Designing an antibody Fv against an ant MADF domain protein

A helical tryptophan is the most distinctive residue of this site on the MADF domain-containing protein of Trachymyrmex cornetzi. The sequence used may be just one domain of that protein. All structures and changes in binding described here are computed predictions, and none has been checked by measurement.

Target: MEKEEEFDYSNTYDASPDDLELIKLVRSNPGLWNNSLKIYNKIEEKNLVWSMIGQNLSTPLSGLDAQKKFSNLRSTFGRLYKKVVQSQPKSGSAGNHPVYIPSWPLYNELLFLKDAIKPRK

Starting Fv: VH: QVQLQQSGAEVKKPGSSVKVSCKASGGTFSNYAISWVRQAPGQGLEWMGGIIPIFGTTNYAQKFQGRVTITADESTSTAYMELSSLRSEDTAVYYCAQRDAYSTYFEYWGKGTLVTVSS VL: SYVLTQPPSASGTPGQRVAISCSGSNSNKRGGIVHWYQQLPGAAPKLLIYSFGLRASGVPDRFSGSNSGTSASLAISRLQSEDEADYYCAATDIRTDRTVFGGGTKVTVL

This is the structural model for those sequences.
């Protein structure tokens, strides 16, 4: 088995300034993604927040389109995050495995989604 | 309900330092951010800086860079703000305010600590 | 540096509508989420409106917030004497990750 860090050069995902804007606005509204918050289960209030996020983008979107665009970004993050987790050494593994490092520029900006899925006490 | 208990009023001389405390109760301190906001007599609110314990980060307003130090002690659920090289224009009420680590709105506020700087 | 500008005062009689603007000195497309705080005389600030237009717990529905993407507005409909207070907008500058308060608006009920 070859022992080197795996780097995903096949990543062609868009990393536009508009995508970064959207991620930052969603991240600063934890009710949209943190299931420990009261607003997380309040659909009408969440829809209001999505609508206002869409209005605040440099290229404005409807709330529905902003939500859909973020859902696509979240799905991409989930696939890359799974690769990162699977690249970690496992108990009983023979030898070292390369750690997967995503090349997608937006990956680190979406790491808050990892923290949001951690169990809370 | 989160409650923020601040330390009592202080009178200080120019050139000295003050350390104000803010103890949180009724919530998980490590999941929140604490900011310090001051208000001079008859003036508006002025953000000084904040700490986010789960990220291990502090951030200061440029005006206070080098004079303010914000720390937190998770074991006591207490944040501290220390302001050095005090001047008379630092006379103000100092509020602590709490937000979620990721959000930008301050949901909970302390009652304020009056710091008077006079010779 | 990023600055939020509010009118220094606003006034109305009971039952009127008062609106307070909050404008950024930098691109509003990058200005972040605007929140509103009420400060009654002698009291600590209190969260009033968050995330553009959501009312904090216990805030009457005569308080509303809006955002055009270039500025934010707080409106008080059916103005009452207890609404006499200072009102502050706030946002986080996306470039520096620092919070900024507006200069505040003193609302007087005539």
């Amino acid at each position: 088995m070859e022992k080197e860090e795996e780097f995903d050069y096949s990543n062609t995902y868009d990393a536009s300034p508009d995508d970064l804007e959207l991620i930052k606005l969603v991240r600063s509204n934890p009710g949209l993604w943190n299931n420990s918050l009261k607003i997380y289960n309040k659909i009408e209030e969440k829809n209001l927040v999505w609508s206002m996020i869409g209005q605040n983008l440099s290229t404005p979107l409807s709330g529905l389109d902003a939500q859909k665009k973020f859902s696509n970004l979240r799905s991409t993050f989930g696939r890359l995050y799974k690769k990162v987790v699977q690249s970690q050494p496992k108990s009983g593994s023979a030898g070292n495995h390369p750690v997967y490092i995503p090349s997608w520029p937006l990956y680190n900006e979406l790491l808050f989604l990892k923290d949001a899925i951690k169990p809370r006490k | 309900q989160v409650q923020l208990q601040q330390s009592g009023a202080e009178v200080k001389k120019p050139g000295s330092s003050v350390k104000v405390s803010c103890k949180a109760s009724g919530g998980t301190f490590s999941n929140y951010a604490i900011s310090w906001v001051r208000q001079a007599p008859g003036q508006g609110l002025e953000w000084m800086g904040g700490i986010i314990p789960i990220f291990g980060t502090t951030n200061y307003a440029q005006k206070f860079q080098g004079r303010v130090t914000i720390t937190a002690d998770e074991s006591t659920s207490t944040a501290y703000m220390e302001l050095s090289s005090l001047r008379s224009e630092d006379t103000a009420v100092y509020y602590c305010a709490q937000r979620d680590a990721y959000s930008t709105y301050f949901e909970y506020w302390g009652k304020g600590t009056l710091v008077t700087v006079s010779s | 540096s990023y600055v939020l500008t509010q009118p220094p005062s606003a006034s109305g009689t009971p039952g009127q509508r008062v609106a307070i603007s909050c404008s950024g000195s930098n691109s509003n497309k990058r200005g972040g989420i605007v929140h509103w705080y009420q400060q009654l005389p002698g009291a600590a600030p209190k969260l009033l409106i968050y995330s553009f237009g959501l009312r904090a717990s216990g805030v009457p529905d005569r308080f509303s917030g809006s955002n055009s993407g270039t500025s934010a507005s707080l409106a008080i409909s059916r103005l009452q004497s207890e609404d006499e207070a200072d009102y502050y907008c706030a946002a986080t500058d996306i470039r520096t990750d620092r919070t900024v308060f507006g200069g505040g608006t003193k609302v007087t009920v005539l």

Numbering runs sequentially along each chain. Each step is compared with the incumbent, the best design so far.

1. Problem: Is the light-chain G53→Y variant predicted to bind better than the incumbent, worse, or the same? Solution: Far worse, so it is dropped. G53, in CDR-L2, only grazes target L48, and with tyrosine the Fv has no reliable placement on the target. Glycine fits tight spaces and permits unusual backbone angles, so the ring may crowd the target or strain the loop.

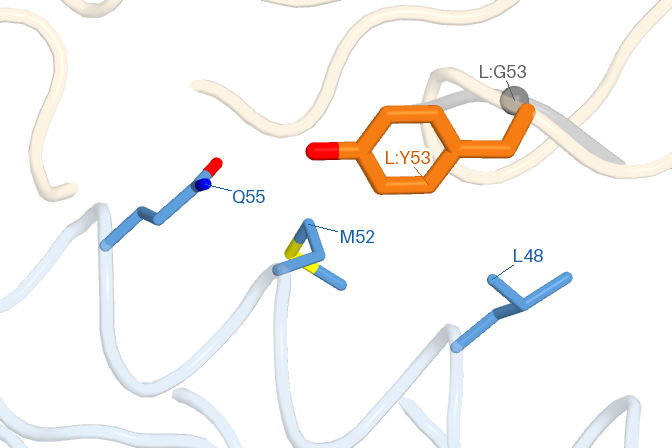
Light-chain G53→Y beside target L48, M52 and Q55, with the old side chain gray, the new one orange and target residues blue. Dashes in these pictures mark polar contacts in a single prediction; only those that persist from model to model count as bonds in the text.

2. Problem: If light-chain L54→Y is introduced, does predicted binding go down? Solution: Yes, it drops sharply, and the incumbent stays. L54, also in CDR-L2, rests against E45 on a target helix, while the tyrosine variant yields no trustworthy complex. Leucine can lie along the hydrocarbon part of a glutamate, where a longer, rigid ring may not fit.

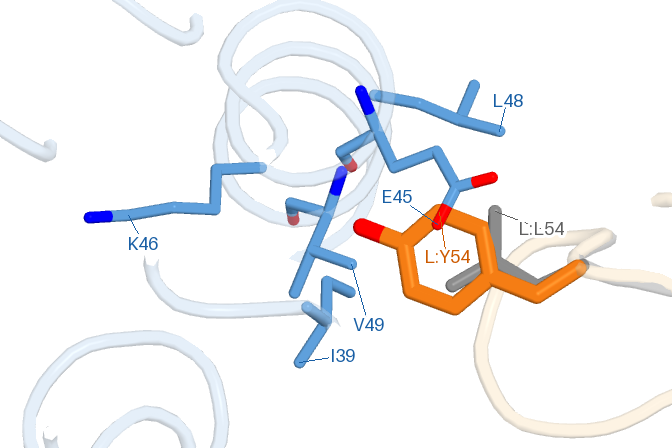
Light-chain L54→Y, overlaid on the earlier design's pose, with target I39, E45, K46, L48 and V49.

3. Problem: True or false: heavy-chain Y102→L / light-chain F52→A would boost predicted affinity. Solution: False; it falls steeply, and both are discarded. Heavy-chain Y102, in CDR-H3, packs against target R27, W33 and F112 and hydrogen-bonds to target D115. Light-chain F52, in CDR-L2, lies against target M52 and N56. Without these rings, no dependable binding arrangement emerges. Both replacements remove broad packing surfaces, but their effects cannot be separated.

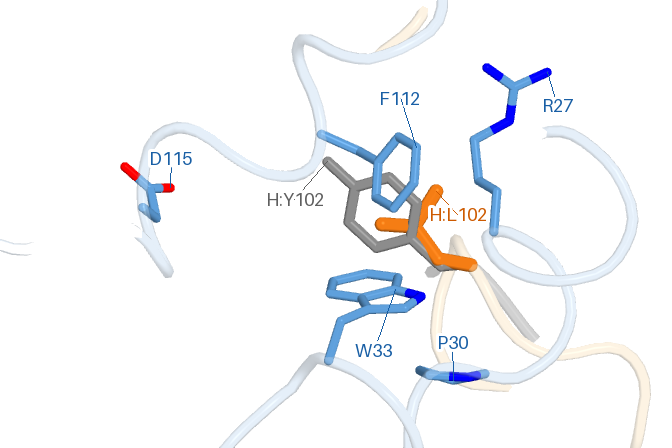
Heavy-chain Y102→L with target R27, P30, W33, F112 and D115.

4. Problem: Indicate whether heavy-chain D100→A / light-chain N28→S raises, lowers or preserves predicted binding. Solution: Lowers it greatly, so neither is kept. Heavy-chain D100 in CDR-H3 just brushes target P30, and light-chain N28 in CDR-L1 just brushes target N56, yet the variant cannot be placed with confidence. Such faint contacts do not explain the loss. Either polar side chain might help hold its own loop in shape.

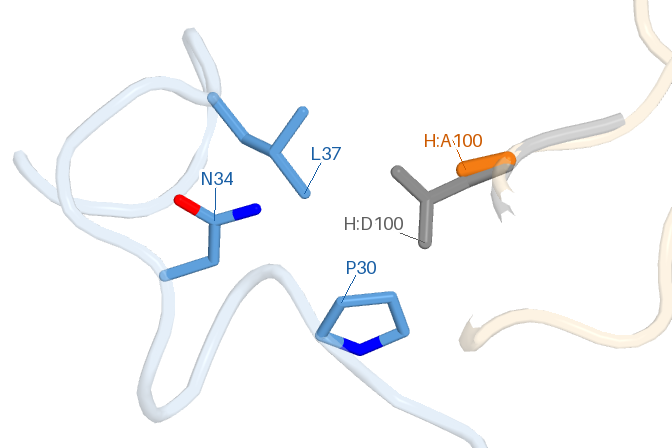
Heavy-chain D100→A, superimposed on the earlier design's pose, with target P30, N34 and L37.

5. Problem: Is heavy-chain Y102→L/T104→N expected to bind better than the incumbent, worse, or the same? Solution: Much worse, and it is set aside. Y102 again gives up its ring and hydroxyl, while its CDR-H3 neighbor T104 has only marginal contact with target S28 to lose. The resulting complex is too uncertain to read. Y102→L is the likelier cause, though it is not tested alone.

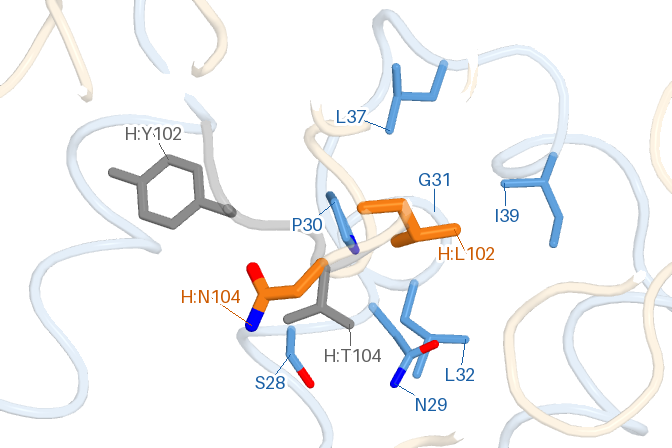
Heavy-chain Y102→L/T104→N, laid over the earlier design's pose, with target S28, N29, P30, G31, L32, L37 and I39.

6. Problem: With heavy-chain Y102→D, does modelled binding go down? Solution: Yes, by a wide margin, and tyrosine stays. This replacement stands alone and leaves no credible docked structure. Aspartate could in principle pair with target R27, but it cannot cover target W33 and F112, and it brings negative charge toward target D115. Together with the leucine variants, this suggests that the patch needs a large aromatic side chain.

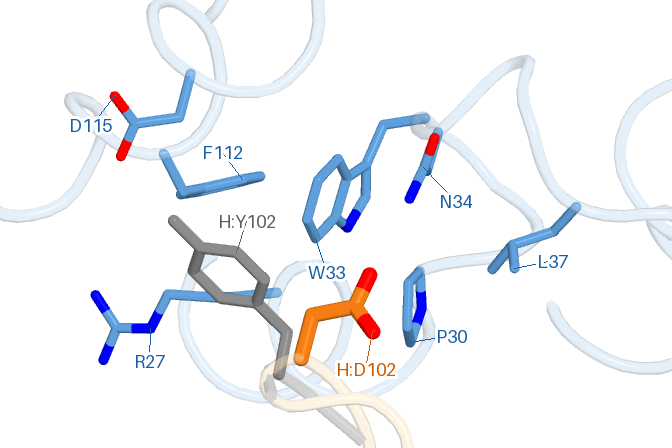
Heavy-chain Y102→D, overlaid on the earlier design's pose, with target R27, P30, W33, N34, L37, F112 and D115.

7. Problem: True or false: light-chain G32→F would boost computed affinity. Solution: True, it goes up, and this variant becomes the incumbent. G32 in CDR-L1 hardly reaches target N56, whereas F32 hydrogen-bonds to it through the backbone. Light-chain G31 gains a backbone hydrogen bond to the same residue, and light-chain R30 now packs against target N56 and L57. The ring itself makes no target contact, so it probably helps by shaping the loop.

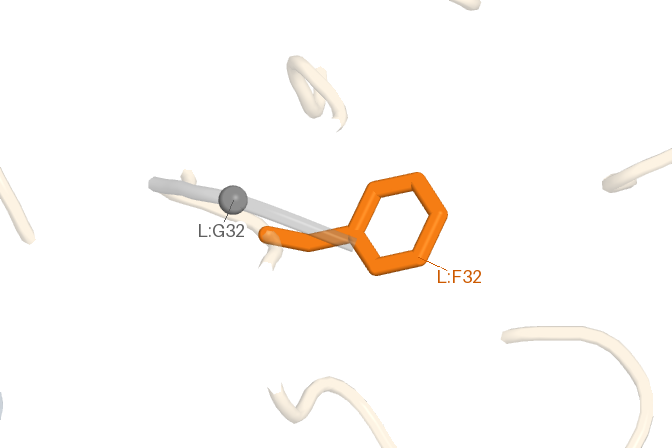
Light-chain G32→F, with no target residue near enough to be drawn.

8. Problem: Indicate whether light-chain I33→L/S51→Q raises, lowers or preserves expected binding. Solution: Lowers it severely, so the pair is rejected. I33 in CDR-L1 packs against target L25 and S28, but leucine meets target M52 instead. In CDR-L2, Q51 keeps serine's hydrogen bond to target N29 and adds packing there, while light-chain N67 in the framework loses target M52. The longer glutamine or the differently branched leucine may shift how the light chain sits, but neither is isolated.

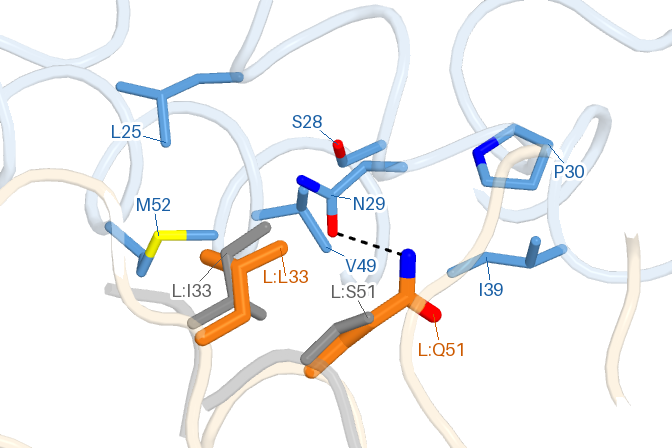
Light-chain I33→L/S51→Q with target L25, S28, N29, P30, I39, V49 and M52.

9. Problem: Is light-chain G31→Y/R95→Y predicted to bind better than the incumbent, worse, or the same? Solution: About the same, so the incumbent remains. R95 in CDR-L3 only skims target K24, a like charge, whereas Y95 packs against target L20 and K24. Light-chain F52 also picks up target N56. In CDR-L1, however, Y31 has no stable contact, the backbone bonds from positions 31 and 32 to target N56 disappear, and R30 leaves target N56 and L57. A gain in one loop may offset a loss in the other.

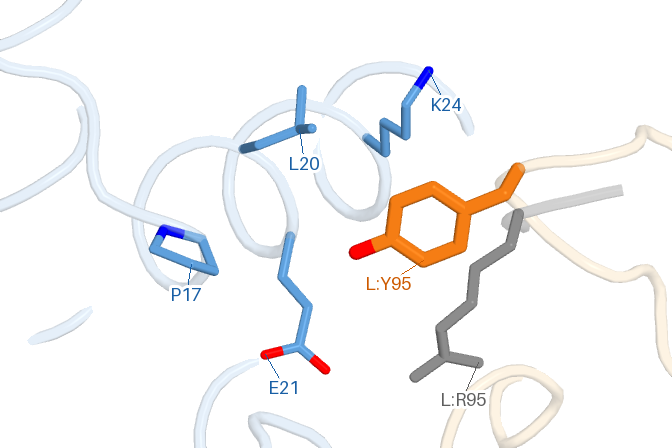
Light-chain R95→Y with target P17, L20, E21 and K24.

10. Problem: If light-chain I94→M is introduced, does predicted binding go down? Solution: Yes, it drops heavily, and isoleucine is retained. I94 in CDR-L3 sits against target K24 and L25, while methionine merely grazes target K24 and S28. Light-chain R30 trades its packing on target N56 and L57 for a salt bridge with target E21. Light-chain G31 loses its bond to target N56, and light-chain F52 gains target I53. Compact, branched isoleucine seems to seat the Fv on this helix better than flexible methionine.

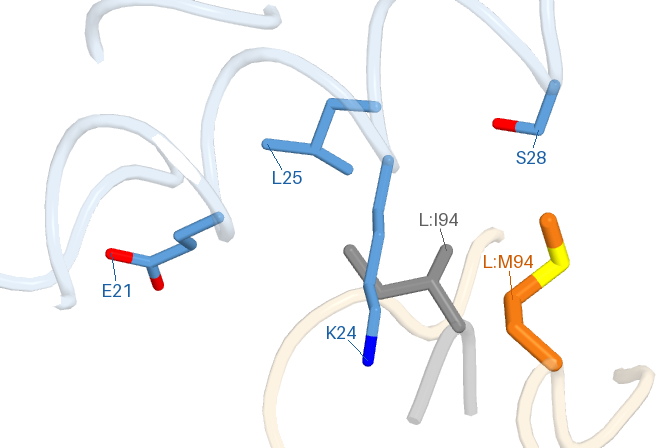
Light-chain I94→M with target E21, K24, L25 and S28.

11. Problem: True or false: light-chain K29→L would boost modelled affinity. Solution: True, it rises, and L29 joins F32 in the incumbent. K29 in CDR-L1 has no lasting target contact, but L29 forms a backbone hydrogen bond to target N56. Light-chain R30 exchanges packing on target L57 for a hydrogen bond to its backbone. Light-chain F52 gains target N56, while light-chain N67 loses target M52. Since the leucine's new bond uses its backbone, the benefit plausibly comes from loop conformation.

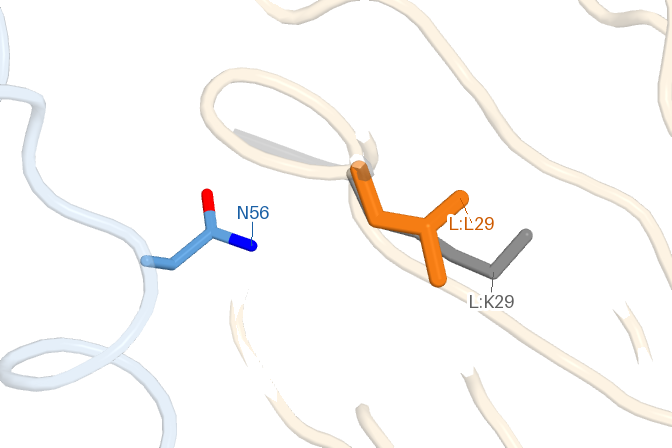
Light-chain K29→L with target N56.

12. Problem: Indicate whether light-chain F32→V raises, lowers or preserves computed binding. Solution: Lowers it, so F32 stays. Valine keeps the backbone hydrogen bond to target N56, but neighboring light-chain I33 loses its packing against target S28. That bond alone therefore seems not to account for phenylalanine's advantage. The large ring may support CDR-L1 in a way that neither glycine nor valine matches.

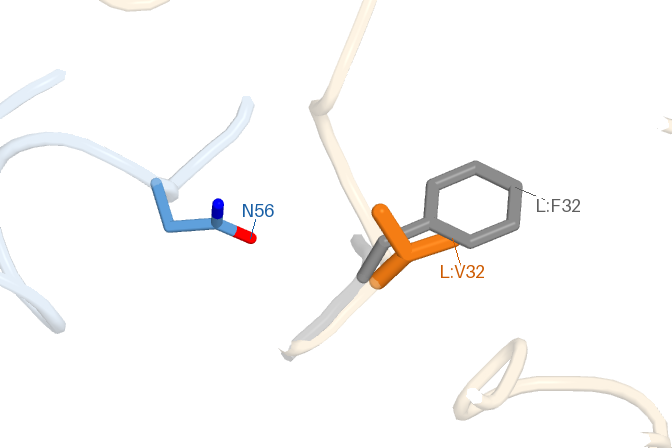
Light-chain F32→V with target N56.

13. Problem: Is light-chain I33→V/V34→T expected to bind better than the incumbent, worse, or the same? Solution: Better, and both are carried forward. In CDR-L1, the packing of I33 against target L25 and S28 gives way to light touches by V33 on those residues and target N29. Neither V34 nor T34 holds a target contact. Light-chain R30 regains packing on target L57 and light-chain N67 hydrogen-bonds to target N56, but light-chain L29, G31 and F32 lose their backbone bonds to it. These mixed changes do not clearly explain the gain, and neither replacement can be credited alone.

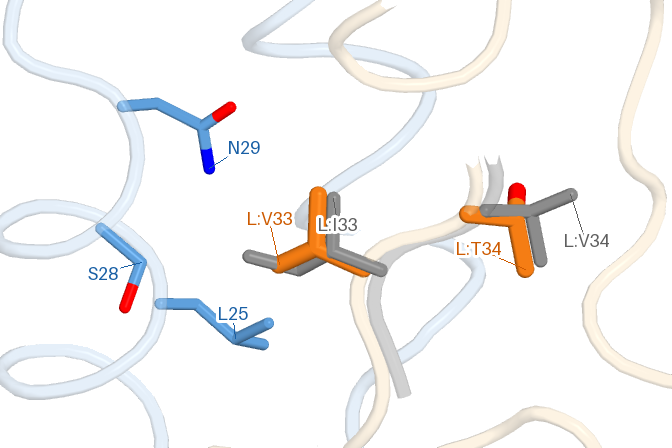
Light-chain I33→V/V34→T with target L25, S28 and N29.

14. Problem: With light-chain S51→G, does predicted binding go down? Solution: Yes, it falls a long way, and serine is kept. Removing this CDR-L2 side chain reduces the hydrogen bond with target N29 to a faint touch. Light-chain R30, V33 and Y50 gain packing on target S58, S28 and P30, respectively. But heavy-chain Y102 loses target W33, heavy-chain S103 loses target P30, and light-chain L54 loses target E45. Since the glutamine variant also fares poorly despite keeping the bond, both small size and hydrogen bonding may matter here.

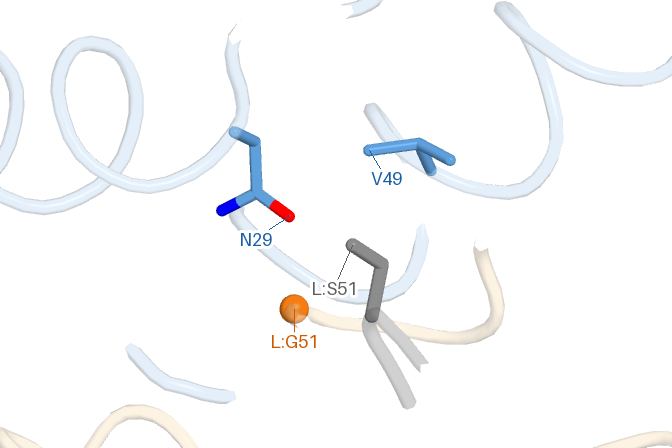
Light-chain S51→G with target N29 and V49.

The best design overall comes from step 13 and carries light-chain K29→L/G32→F/I33→V/V34→T. It is predicted to bind far better than the starting Fv, with a confidently modelled interface.

Final Fv: VH: QVQLQQSGAEVKKPGSSVKVSCKASGGTFSNYAISWVRQAPGQGLEWMGGIIPIFGTTNYAQKFQGRVTITADESTSTAYMELSSLRSEDTAVYYCAQRDAYSTYFEYWGKGTLVTVSS VL: SYVLTQPPSASGTPGQRVAISCSGSNSNLRGFVTHWYQQLPGAAPKLLIYSFGLRASGVPDRFSGSNSGTSASLAISRLQSEDEADYYCAATDIRTDRTVFGGGTKVTVL

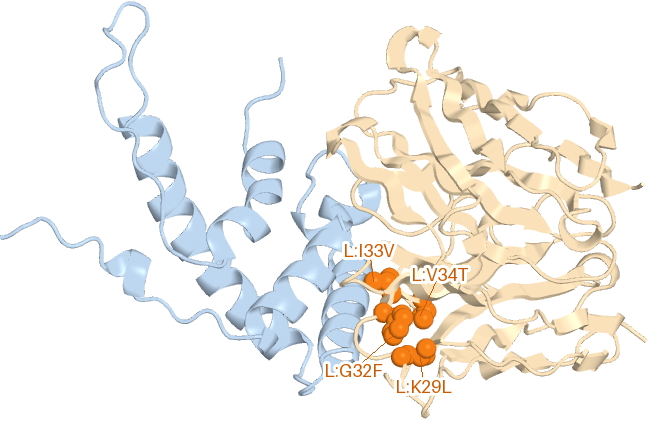
The whole final complex, with the target pale blue, the binder pale orange and side chains that differ from the start as orange spheres.

What does this target want from a binder? The predictions favor an aromatic residue at heavy-chain 102, where tyrosine covers target R27, W33 and F112, with heavy-chain S103 against target P30. On the light chain, they favor a small hydrogen-bonding serine at 51 for target N29, leucine at 54 against target I39, E45 and V49, and branched isoleucine at 94 against target E21, K24 and L25. Light-chain F52 covers target M52 and N56, though its importance is never tested alone.

The predicted gains all come from CDR-L1, apparently through loop shape: leucine at 29, phenylalanine at 32, and valine at 33 paired with threonine at 34. In the final model, light-chain R30 packs against target N56 and L57 and hydrogen-bonds to the backbone of target Q55 and L57. Light-chain N67 bonds to target N56, as does the backbone of light-chain G31, although the step 13 comparison shows that last bond as lost.

The predictions argue against tyrosine at light-chain 53 or 54, glycine at light-chain 51, methionine at light-chain 94, shrinking light-chain F32 and replacing heavy-chain Y102 with aspartate. They also disfavor the pairs that include heavy-chain Y102→L, as well as light-chain I33→L/S51→Q and heavy-chain D100→A / light-chain N28→S.